The target was an acyl-CoA thioester hydrolase, a member of an enzyme family that cleaves acyl-CoA into a free acid and coenzyme A. The site consisted of β-strands and neighboring loops, where nonpolar side chains lay among several arginines.

Target sequence: MTGRAATGQEAPHAGGRESRSDLRVRYAETDAMGVAHHANYPVWFEVGRSDLMRELGLPYSEVEARGYFLMLSGLNVEYRRAARYDDALTLLTRVSALRSRTVTFSYALLRGDELLATGETRHIATDRQYRPARLPGDVVALLGG

Starting design, a minibinder of 76 residues: MSDEEKTELALSLIRNGKTDDGQAIILKMAFQMNDEQRKKLFRRARRAAKELGNADFLEFVEEAYEMFIGEPIPEN

Predicted structure:
Amino acid sequence: MTGRAATGQEAPHAGGRESRSDLRVRYAETDAMGVAHHANYPVWFEVGRSDLMRELGLPYSEVEARGYFLMLSGLNVEYRRAARYDDALTLLTRVSALRSRTVTFSYALLRGDELLATGETRHIATDRQYRPARLPGDVVALLGG
Amino acid sequence: MSDEEKTELALSLIRNGKTDDGQAIILKMAFQMNDEQRKKLFRRARRAAKELGNADFLEFVEEAYEMFIGEPIPEN
């Protein structure tokens, strides 16, 4: 994959660490034909961004203990090829945009060299009262790479 | 409360210096709206932010629009 961000004017972000998560499609995740249900992809994306956050030293539990909650406001999945029961998958996750209150993660789901899907999750940081909150400077520095 | 009443409450809070509280109302509304409703809400909020000269609220509106809609808020 020769991925290139098609950036607008406001949030190009070329840097940041890419995380790799290894997944195996479980029987419970598939329909009677052995095809993974579309609803599993956001769950797999969550695994990916949780792994990335942990690798950055920012496990979600610690960020939340500091009073910051990343609320999912948008989700996109582009399905290219089906994942099937017992496929060994690689999920690549990266921070693709970052602002004071917001972070976007991008995902590429692979089976070997074959691209199965791409995706994006968009998040707004809040406090416990759902007030939008600026991420602390150390968190922004780590997410930015 | 209707969406209009909530919007007026949020903007009133922001005018009176309670920007975080007003933003919370707007954010909660946006989670319950479709994209057409979100666009209308955020364009109205941007107009209010500019009229008030409230840079923090303007930045929030721009950030939130992009996070919900997936593209930057259009100029004008």
């Amino acid at each position: 994959m020769t991925g290139r961000a098609a950036t607008g004017q406001e949030a190009p972000h070329a840097g940041g660490r890419e995380s790799r998560s290894d997944l195996r499609v479980r029987y419970a995740e598939t329909d009677a034909m052995g095809v993974a249900h579309h609803a599993n992809y956001p769950v797999w994306f969550e695994v990916g961004r949780s792994d990335l956050m942990r690798e950055l030293g920012l496990p979600y539990s610690e960020v939340e203990a500091r009073g910051y909650f990343l609320m999912l406001s948008g989700l996109n999945v582009e399905y290219r090829r089906a994942a099937r029961y017992d496929d060994a998958l690689t999920l690549l996750t990266r921070v693709s945009a970052l602002r004071s209150r917001t972070v976007t993660f991008s995902y590429a789901l692979l089976r070997g060299d074959e691209l199965l899907a791409t995706g994006e999750t968009r998040h707004i940081a809040t406090d416990r009262q759902y007030r939008p909150a600026r991420l602390p400077g150390d968190v922004v520095a780590l997410l930015g790479g | 409360m209707s969406d209009e009443e909530k919007t007026e409450l949020a903007l009133s809070l922001i005018r009176n210096g309670k920007t975080d509280d007003g933003q919370a109302i707007i954010l909660k509304m946006a989670f319950q709206m479709n994209d057409e409703q979100r666009k209308k809400l955020f364009r109205r909020a941007r107009r209010a932010a500019k009229e008030l000269g409230n840079a923090d609220f303007l930045e929030f509106v721009e950030e939130a629009y992009e996070m919900f809609i997936g593209e930057p808020i259009p100029e004008n």

All structures and changes in binding described here were computed, and none was measured experimentally.

The starting binder met the target with two helices. On helix 2, D21 and A24 contacted target R131, while Q23, L27, K28 and F31 covered a surface that included target P132, I124, Y130 and M71. On helix 4, the acidic D56, E59, E63 and E66 faced target R99, R101 and R134, F60 lay against target R101 and P132, and M67 and F68 rested on the strands. Each round tested one substitution in the best design so far, termed the reference.

Round 1 made Q23→M in binder helix 2, and predicted binding was stronger. Both glutamine and methionine rested against target P132, so the residue kept the same partner. Methionine has a similar reach but lacks the polar amide, which plausibly made it a better match for the nonpolar proline ring. This variant became the reference.

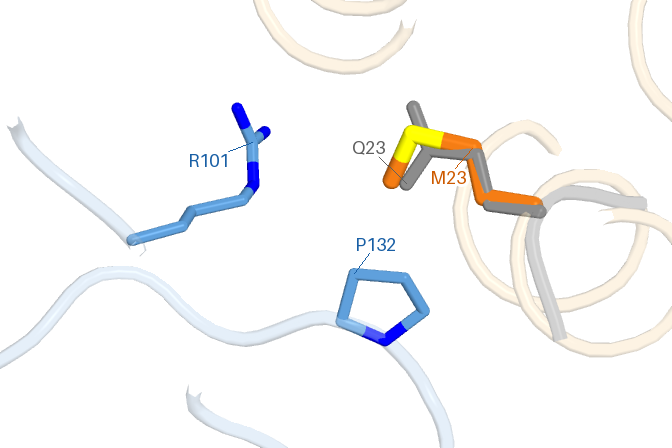
Q23→M with target R101 and P132, showing the old side chain in gray, the new one in orange and target residues in blue. Throughout, dashed lines are the polar contacts of just the one model drawn; a bond that most other predictions lack is treated as absent in the text.

In round 2, M23→R was strongly disfavored by the calculation. Arginine still reached target P132, but on helix 4, binder E59, F60 and E62 lost their respective contacts with target S100, R101 and R99. A positive charge was probably a poor fit beside a proline on an arginine-rich surface. M23 was retained.

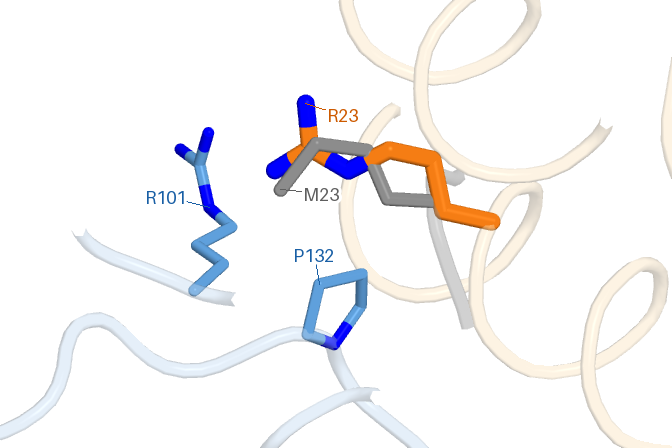
M23→R with target R101 and P132.

Round 3 introduced G70→W in a binder loop and left computed binding about the same. Glycine had only grazed target R122, whereas tryptophan spread across target G74, L75, N76, E120 and R122. A backbone hydrogen bond to R122 also passed from binder M67 to E66. The larger footprint brought no evident benefit, for reasons the contacts did not reveal, and the substitution was not kept.

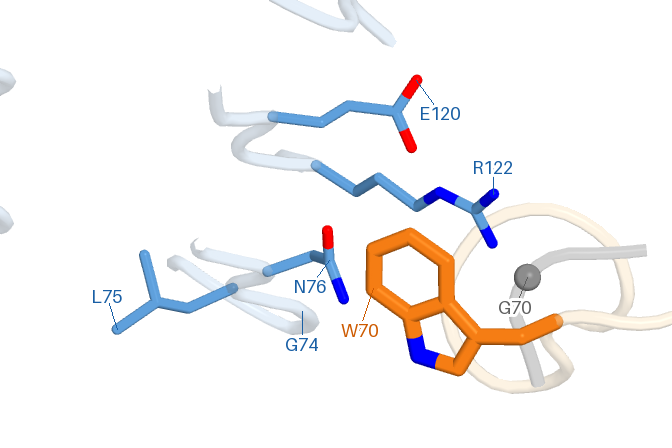
G70→W with target G74, L75, N76, E120 and R122.

With E66→W on helix 4 in round 4, computed binding went down. Glutamate had formed a salt bridge with target R99, while tryptophan offered only a backbone hydrogen bond to target R122. Binder E62 also lost its bridge to R99, F60 separated from target R101, and E63 lost its bond to the backbone of target S100. Either the missing charge or the added bulk could have been responsible on this evidence alone. The reference kept E66.

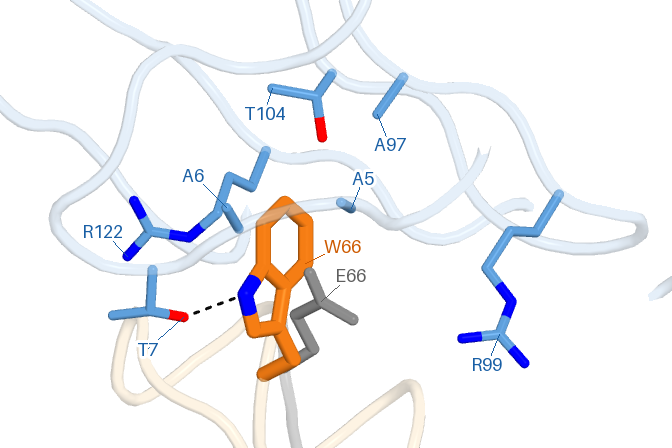
E66→W with nearby target residues, including R99, T104 and R122.

Round 5 tested E62→D on the same helix, with no appreciable change in predicted binding. Aspartate kept the negative charge but, being one methylene shorter, barely reached target R99 and formed no salt bridge. Binder M67 also lost contact with target H123. The bridge from position 62 therefore appeared dispensable, perhaps because binder E66 paired with the same arginine. The reference stood.

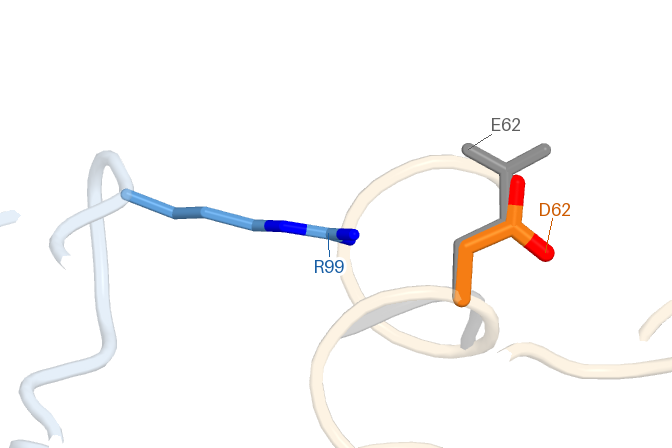
E62→D with target R99.

E59→Q, on helix 4 in round 6, was neither favored nor disfavored by the calculation. Glutamate had hydrogen-bonded to target S100 and formed a salt bridge with target R134, whereas the neutral amide made only a hydrogen bond to R134. Binder F60, E62 and E63 lost the same contacts as in round 4. A neutral polar partner seemed sufficient for this arginine, but without a gain the substitution was not carried forward.

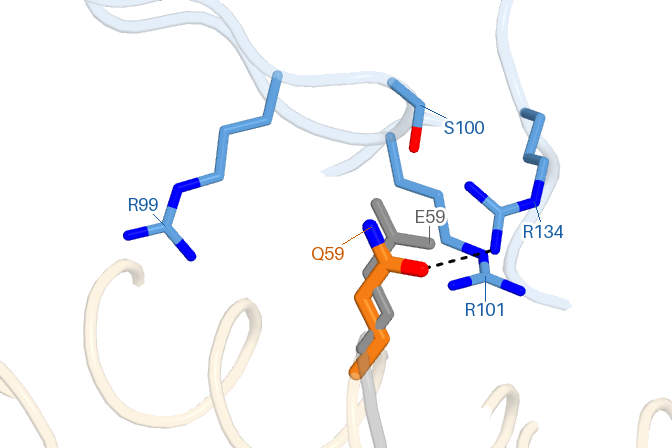
E59→Q with target R99, S100, R101 and R134.

In round 7, the helix 4 variant E63→S performed on a par with the reference in silico. Glutamate had lain against target R99, R101 and T102, hydrogen-bonded to S100 and to the backbone of S100 and R101, and formed a salt bridge with R101. Serine merely rested on R99, and binder F60 lost contact with R101. The glutamate's extensive network may have done little more than repay the cost of stripping water from a charged, flexible side chain. The reference was unchanged.

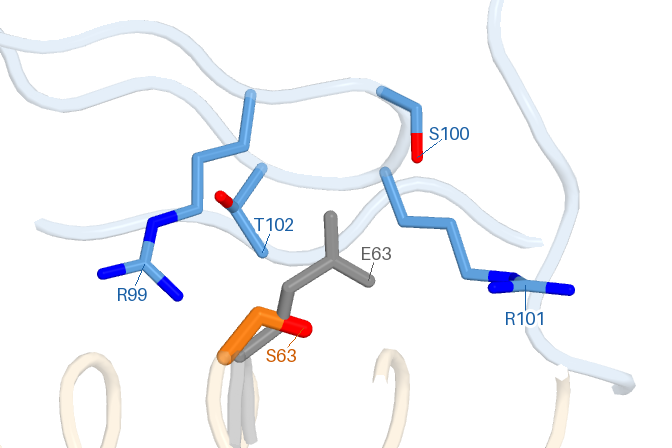
E63→S with target R99, S100, R101 and T102.

Round 8 made E66→G, and computed binding held roughly steady. Glycine gave up the salt bridge with target R99 and only brushed target R122, while binder F60, E62 and E63 lost the same contacts as with tryptophan. Since removing the side chain was tolerated, the decline in round 4 more likely arose from accommodating a bulky ring than from losing the charge. Glycine was not adopted.

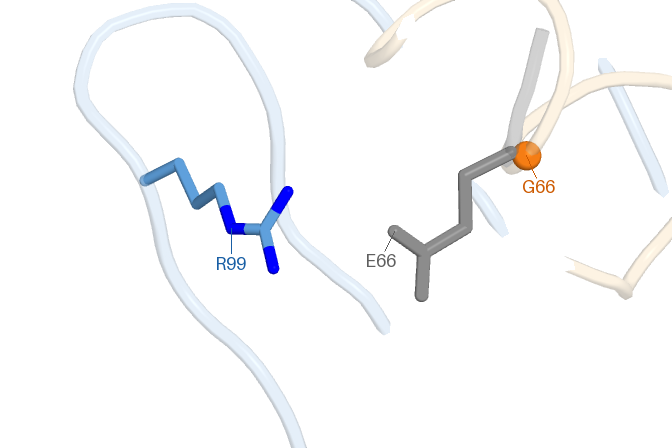
E66→G with target R99.

After M23→I in round 9, predicted binding was much weaker. Isoleucine remained against target P132, and binder F31 gained a contact with target Y130. The losses at binder F60, E62 and E63 matched those of the neutral rounds 6 and 8, so they did not explain the drop. Nonpolar character alone was evidently insufficient, and the shorter, β-branched isoleucine may have fitted less well than flexible methionine. M23 stayed in place.

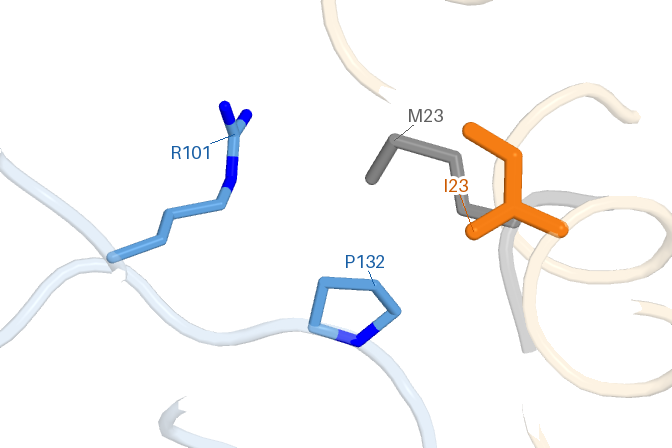
M23→I with target R101 and P132.

Round 10 placed F31→Q in helix 2, a substitution expected to leave affinity about where it was. The phenyl ring had covered target M71, L72 and S73, while glutamine touched only M71. Contacts on helix 4 were rearranged, with binder E63 and M67 trading hydrogen bonds for packing at target S100 and S73, respectively, and E63 leaving target T102. The aromatic ring appeared nonessential, although the reference retained it.

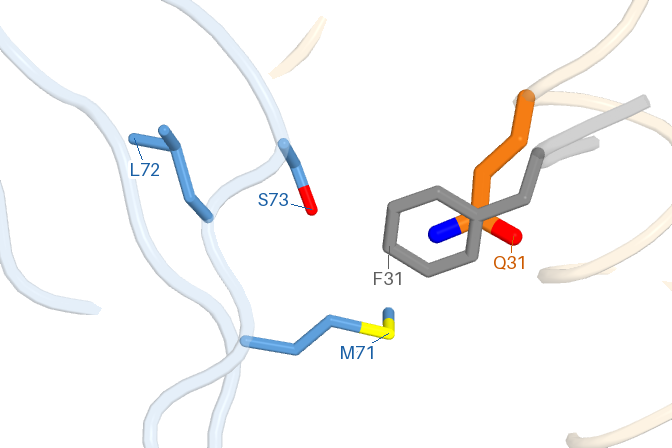
F31→Q with target M71, L72 and S73.

In round 11, F31→K made little difference to computed binding. Of the ring's partners, lysine kept only target M71, presumably through the hydrocarbon part of its side chain. Among other shifts, binder F60 gained a contact with target I124 and binder F68 lost one with target S73. Position 31 thus accepted a positive charge as well as an amide, which suggested a partly exposed location. The substitution was set aside.

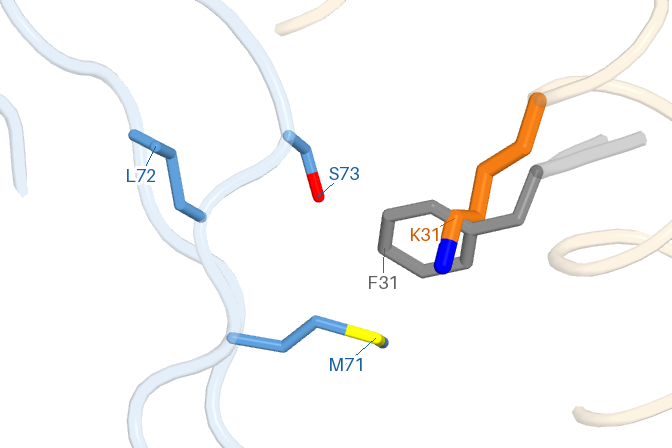
F31→K with target M71, L72 and S73.

The round 12 variant, F68→N on helix 4, underperformed the reference in silico. Phenylalanine had sat against target S73 and I124, but the smaller, polar asparagine scarcely reached these residues or R122. Binder F31 also came away from target M71 and S73, although binder L27 picked up M71. The ring at position 68 probably both covered the strand surface and supported the packing of F31, and it was retained.

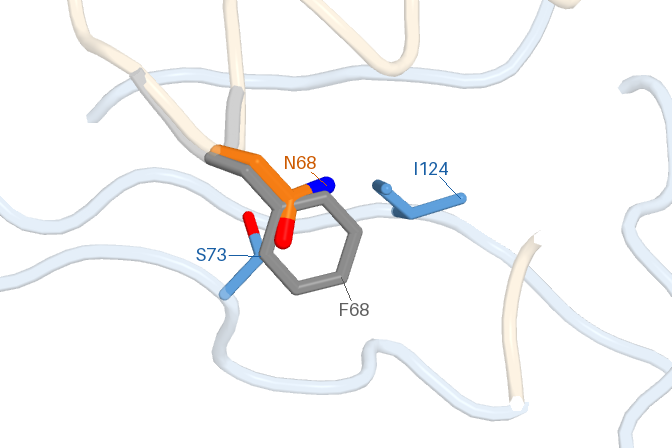
F68→N with target S73 and I124.

Round 13 introduced M67→Q on helix 4, and computed binding went up. Glutamine preserved the backbone hydrogen bonds to target S73 and R122 and still lay along target T102, R122 and I124. In place of methionine's packing against target H123, it hydrogen-bonded to the backbone of V103 and H123 and to T104. The amide probably satisfied polar groups on the strands that methionine could only cover. The design carrying Q23→M/M67→Q became the reference.

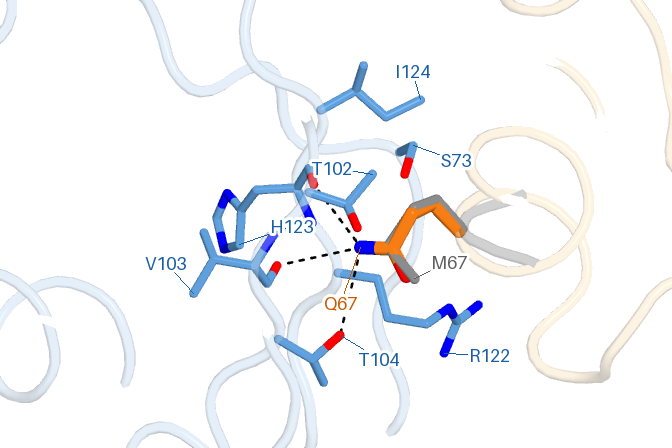
M67→Q with target S73, T102, V103, T104, R122, H123 and I124.

M23→E, tested in round 14, was expected to reduce affinity. Glutamate stayed against target P132, and binder L27 and K28 gained contacts with target I124 and Y130, but binder E63 lost contacts with target T102 and the S100 backbone. Every residue tried at position 23 touched the proline, so the character of the side chain seemed to be what mattered. A carboxylate was presumably costly to place against a nonpolar ring, even with arginines nearby. Methionine was kept.

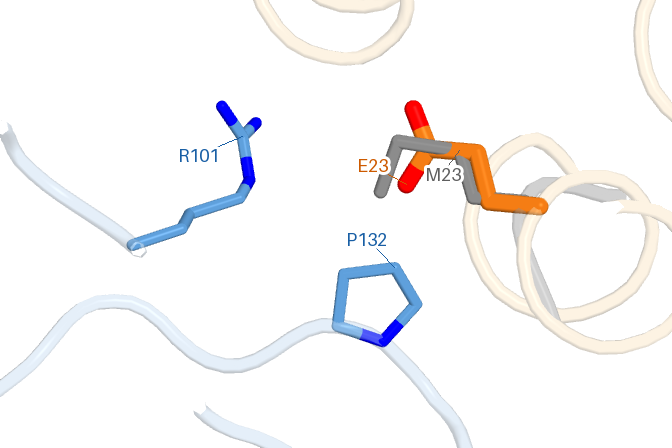
M23→E with target R101 and P132.

Round 15 made F68→E, and computed binding went down sharply. The packing against target S73 and I124 dwindled to marginal contact, and binder F31 again withdrew from target M71 and S73. Binder E63 also lost its salt bridge with target R101, and new contacts from binder L27 to target M71 and I124 did not compensate. Together with round 12, this suggested a need for nonpolar bulk, with a possible further penalty for a charge beside I124. F68 remained.

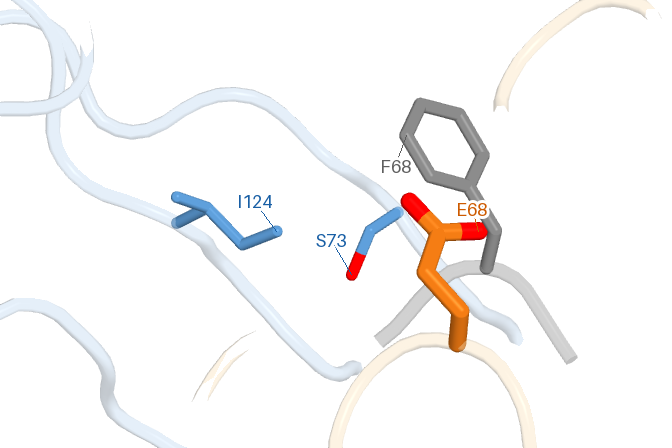
F68→E with target S73 and I124.

Round 16 applied E63→S to the reference that now contained Q67, and predicted binding was essentially unchanged. The glutamate's hydrogen bonds and salt bridge at target S100 and R101 gave way to faint contact with target R99 and T102. Binder F60 left target R101, while binder L27 gained target I124. The agreement with round 7 strengthened the inference that this network contributed little on balance. Serine was not carried forward.

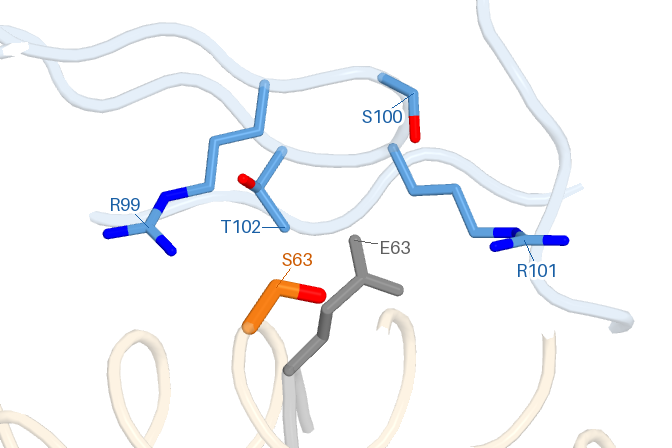
E63→S with target R99, S100, R101 and T102.

In round 17, F31→K on the same reference proved neutral in the calculation. Here lysine exchanged the ring's packing against target M71 and S73 for a hydrogen bond to the backbone of target L72, and binder L27 came into contact with M71. These new contacts may have offset the loss of the ring, consistent with the earlier tolerance at this position. The reference kept F31.

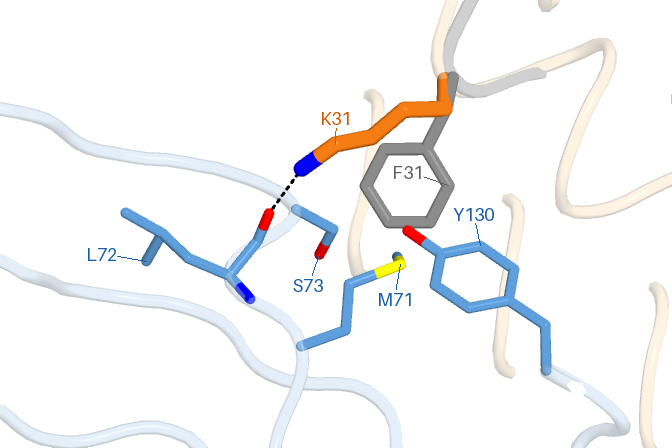
F31→K with target M71, L72, S73 and Y130.

Round 18 tested E63→D, which outperformed the reference in silico. Aspartate gave up the glutamate's contacts with target S100, R101 and T102 and formed a salt bridge with target R99. Binder L27 and K28 gained contacts with target I124 and Y130, while binder F60 lost target R101. Because serine had been neutral, shortening alone was an unlikely explanation. The shorter acid may have placed its charge well for R99 with less flexibility to surrender. The substitution was adopted.

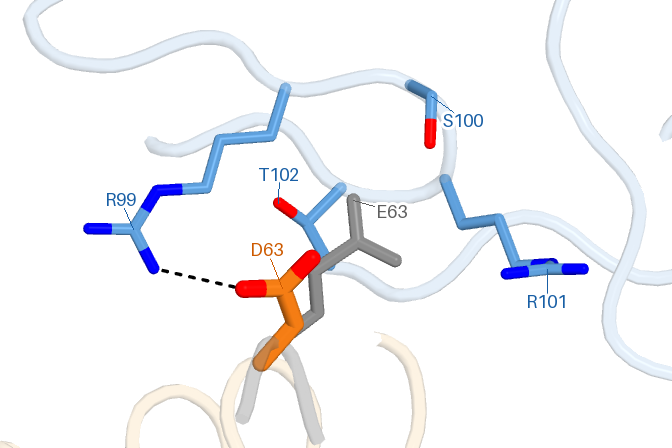
E63→D with target R99, S100, R101 and T102.

The best design overall carried Q23→M/E63→D/M67→Q. Its predicted binding was much stronger than that of the starting design, and its interface was modelled with confidence.

Final sequence: MSDEEKTELALSLIRNGKTDDGMAIILKMAFQMNDEQRKKLFRRARRAAKELGNADFLEFVEDAYEQFIGEPIPEN

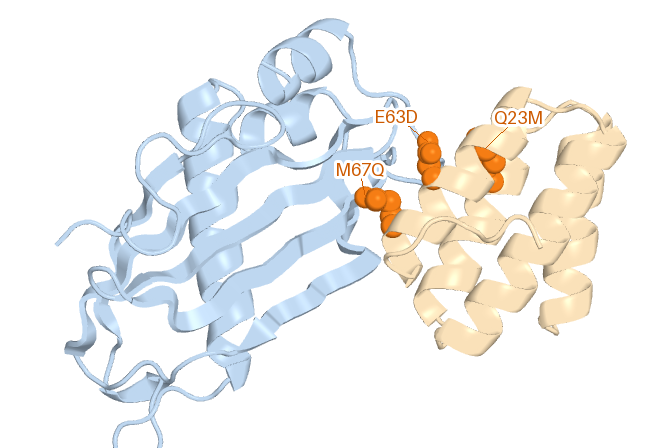
The final complex, with the target in pale blue, the binder in pale orange and the side chains that differ from the start as orange spheres.

Taken together, the predictions favored a binder whose interface rested on positions 23, 67 and 68, with help from position 63. Against target P132, they favored the flexible, unbranched and nonpolar methionine at position 23. On the strands, they favored glutamine at position 67, which could pack while hydrogen-bonding to target V103, T104 and H123, and an aromatic ring at position 68 over target S73 and I124. Toward target R99, they favored the short acid aspartate at position 63. Binder D21, A24, L27, K28, D56 and F60 also contacted the target but were never varied, so their requirements remained unknown.

The calculation disfavored charged side chains or β-branched isoleucine at binder position 23, asparagine or glutamate at position 68, and tryptophan at position 66. It was largely indifferent to the substitutions tried at positions 31, 59, 62 and 70, and it tolerated the loss of individual salt bridges along helix 4. On this target, predicted binding appeared to depend more on matching side-chain shape and polarity at a few positions than on enlarging the area of contact.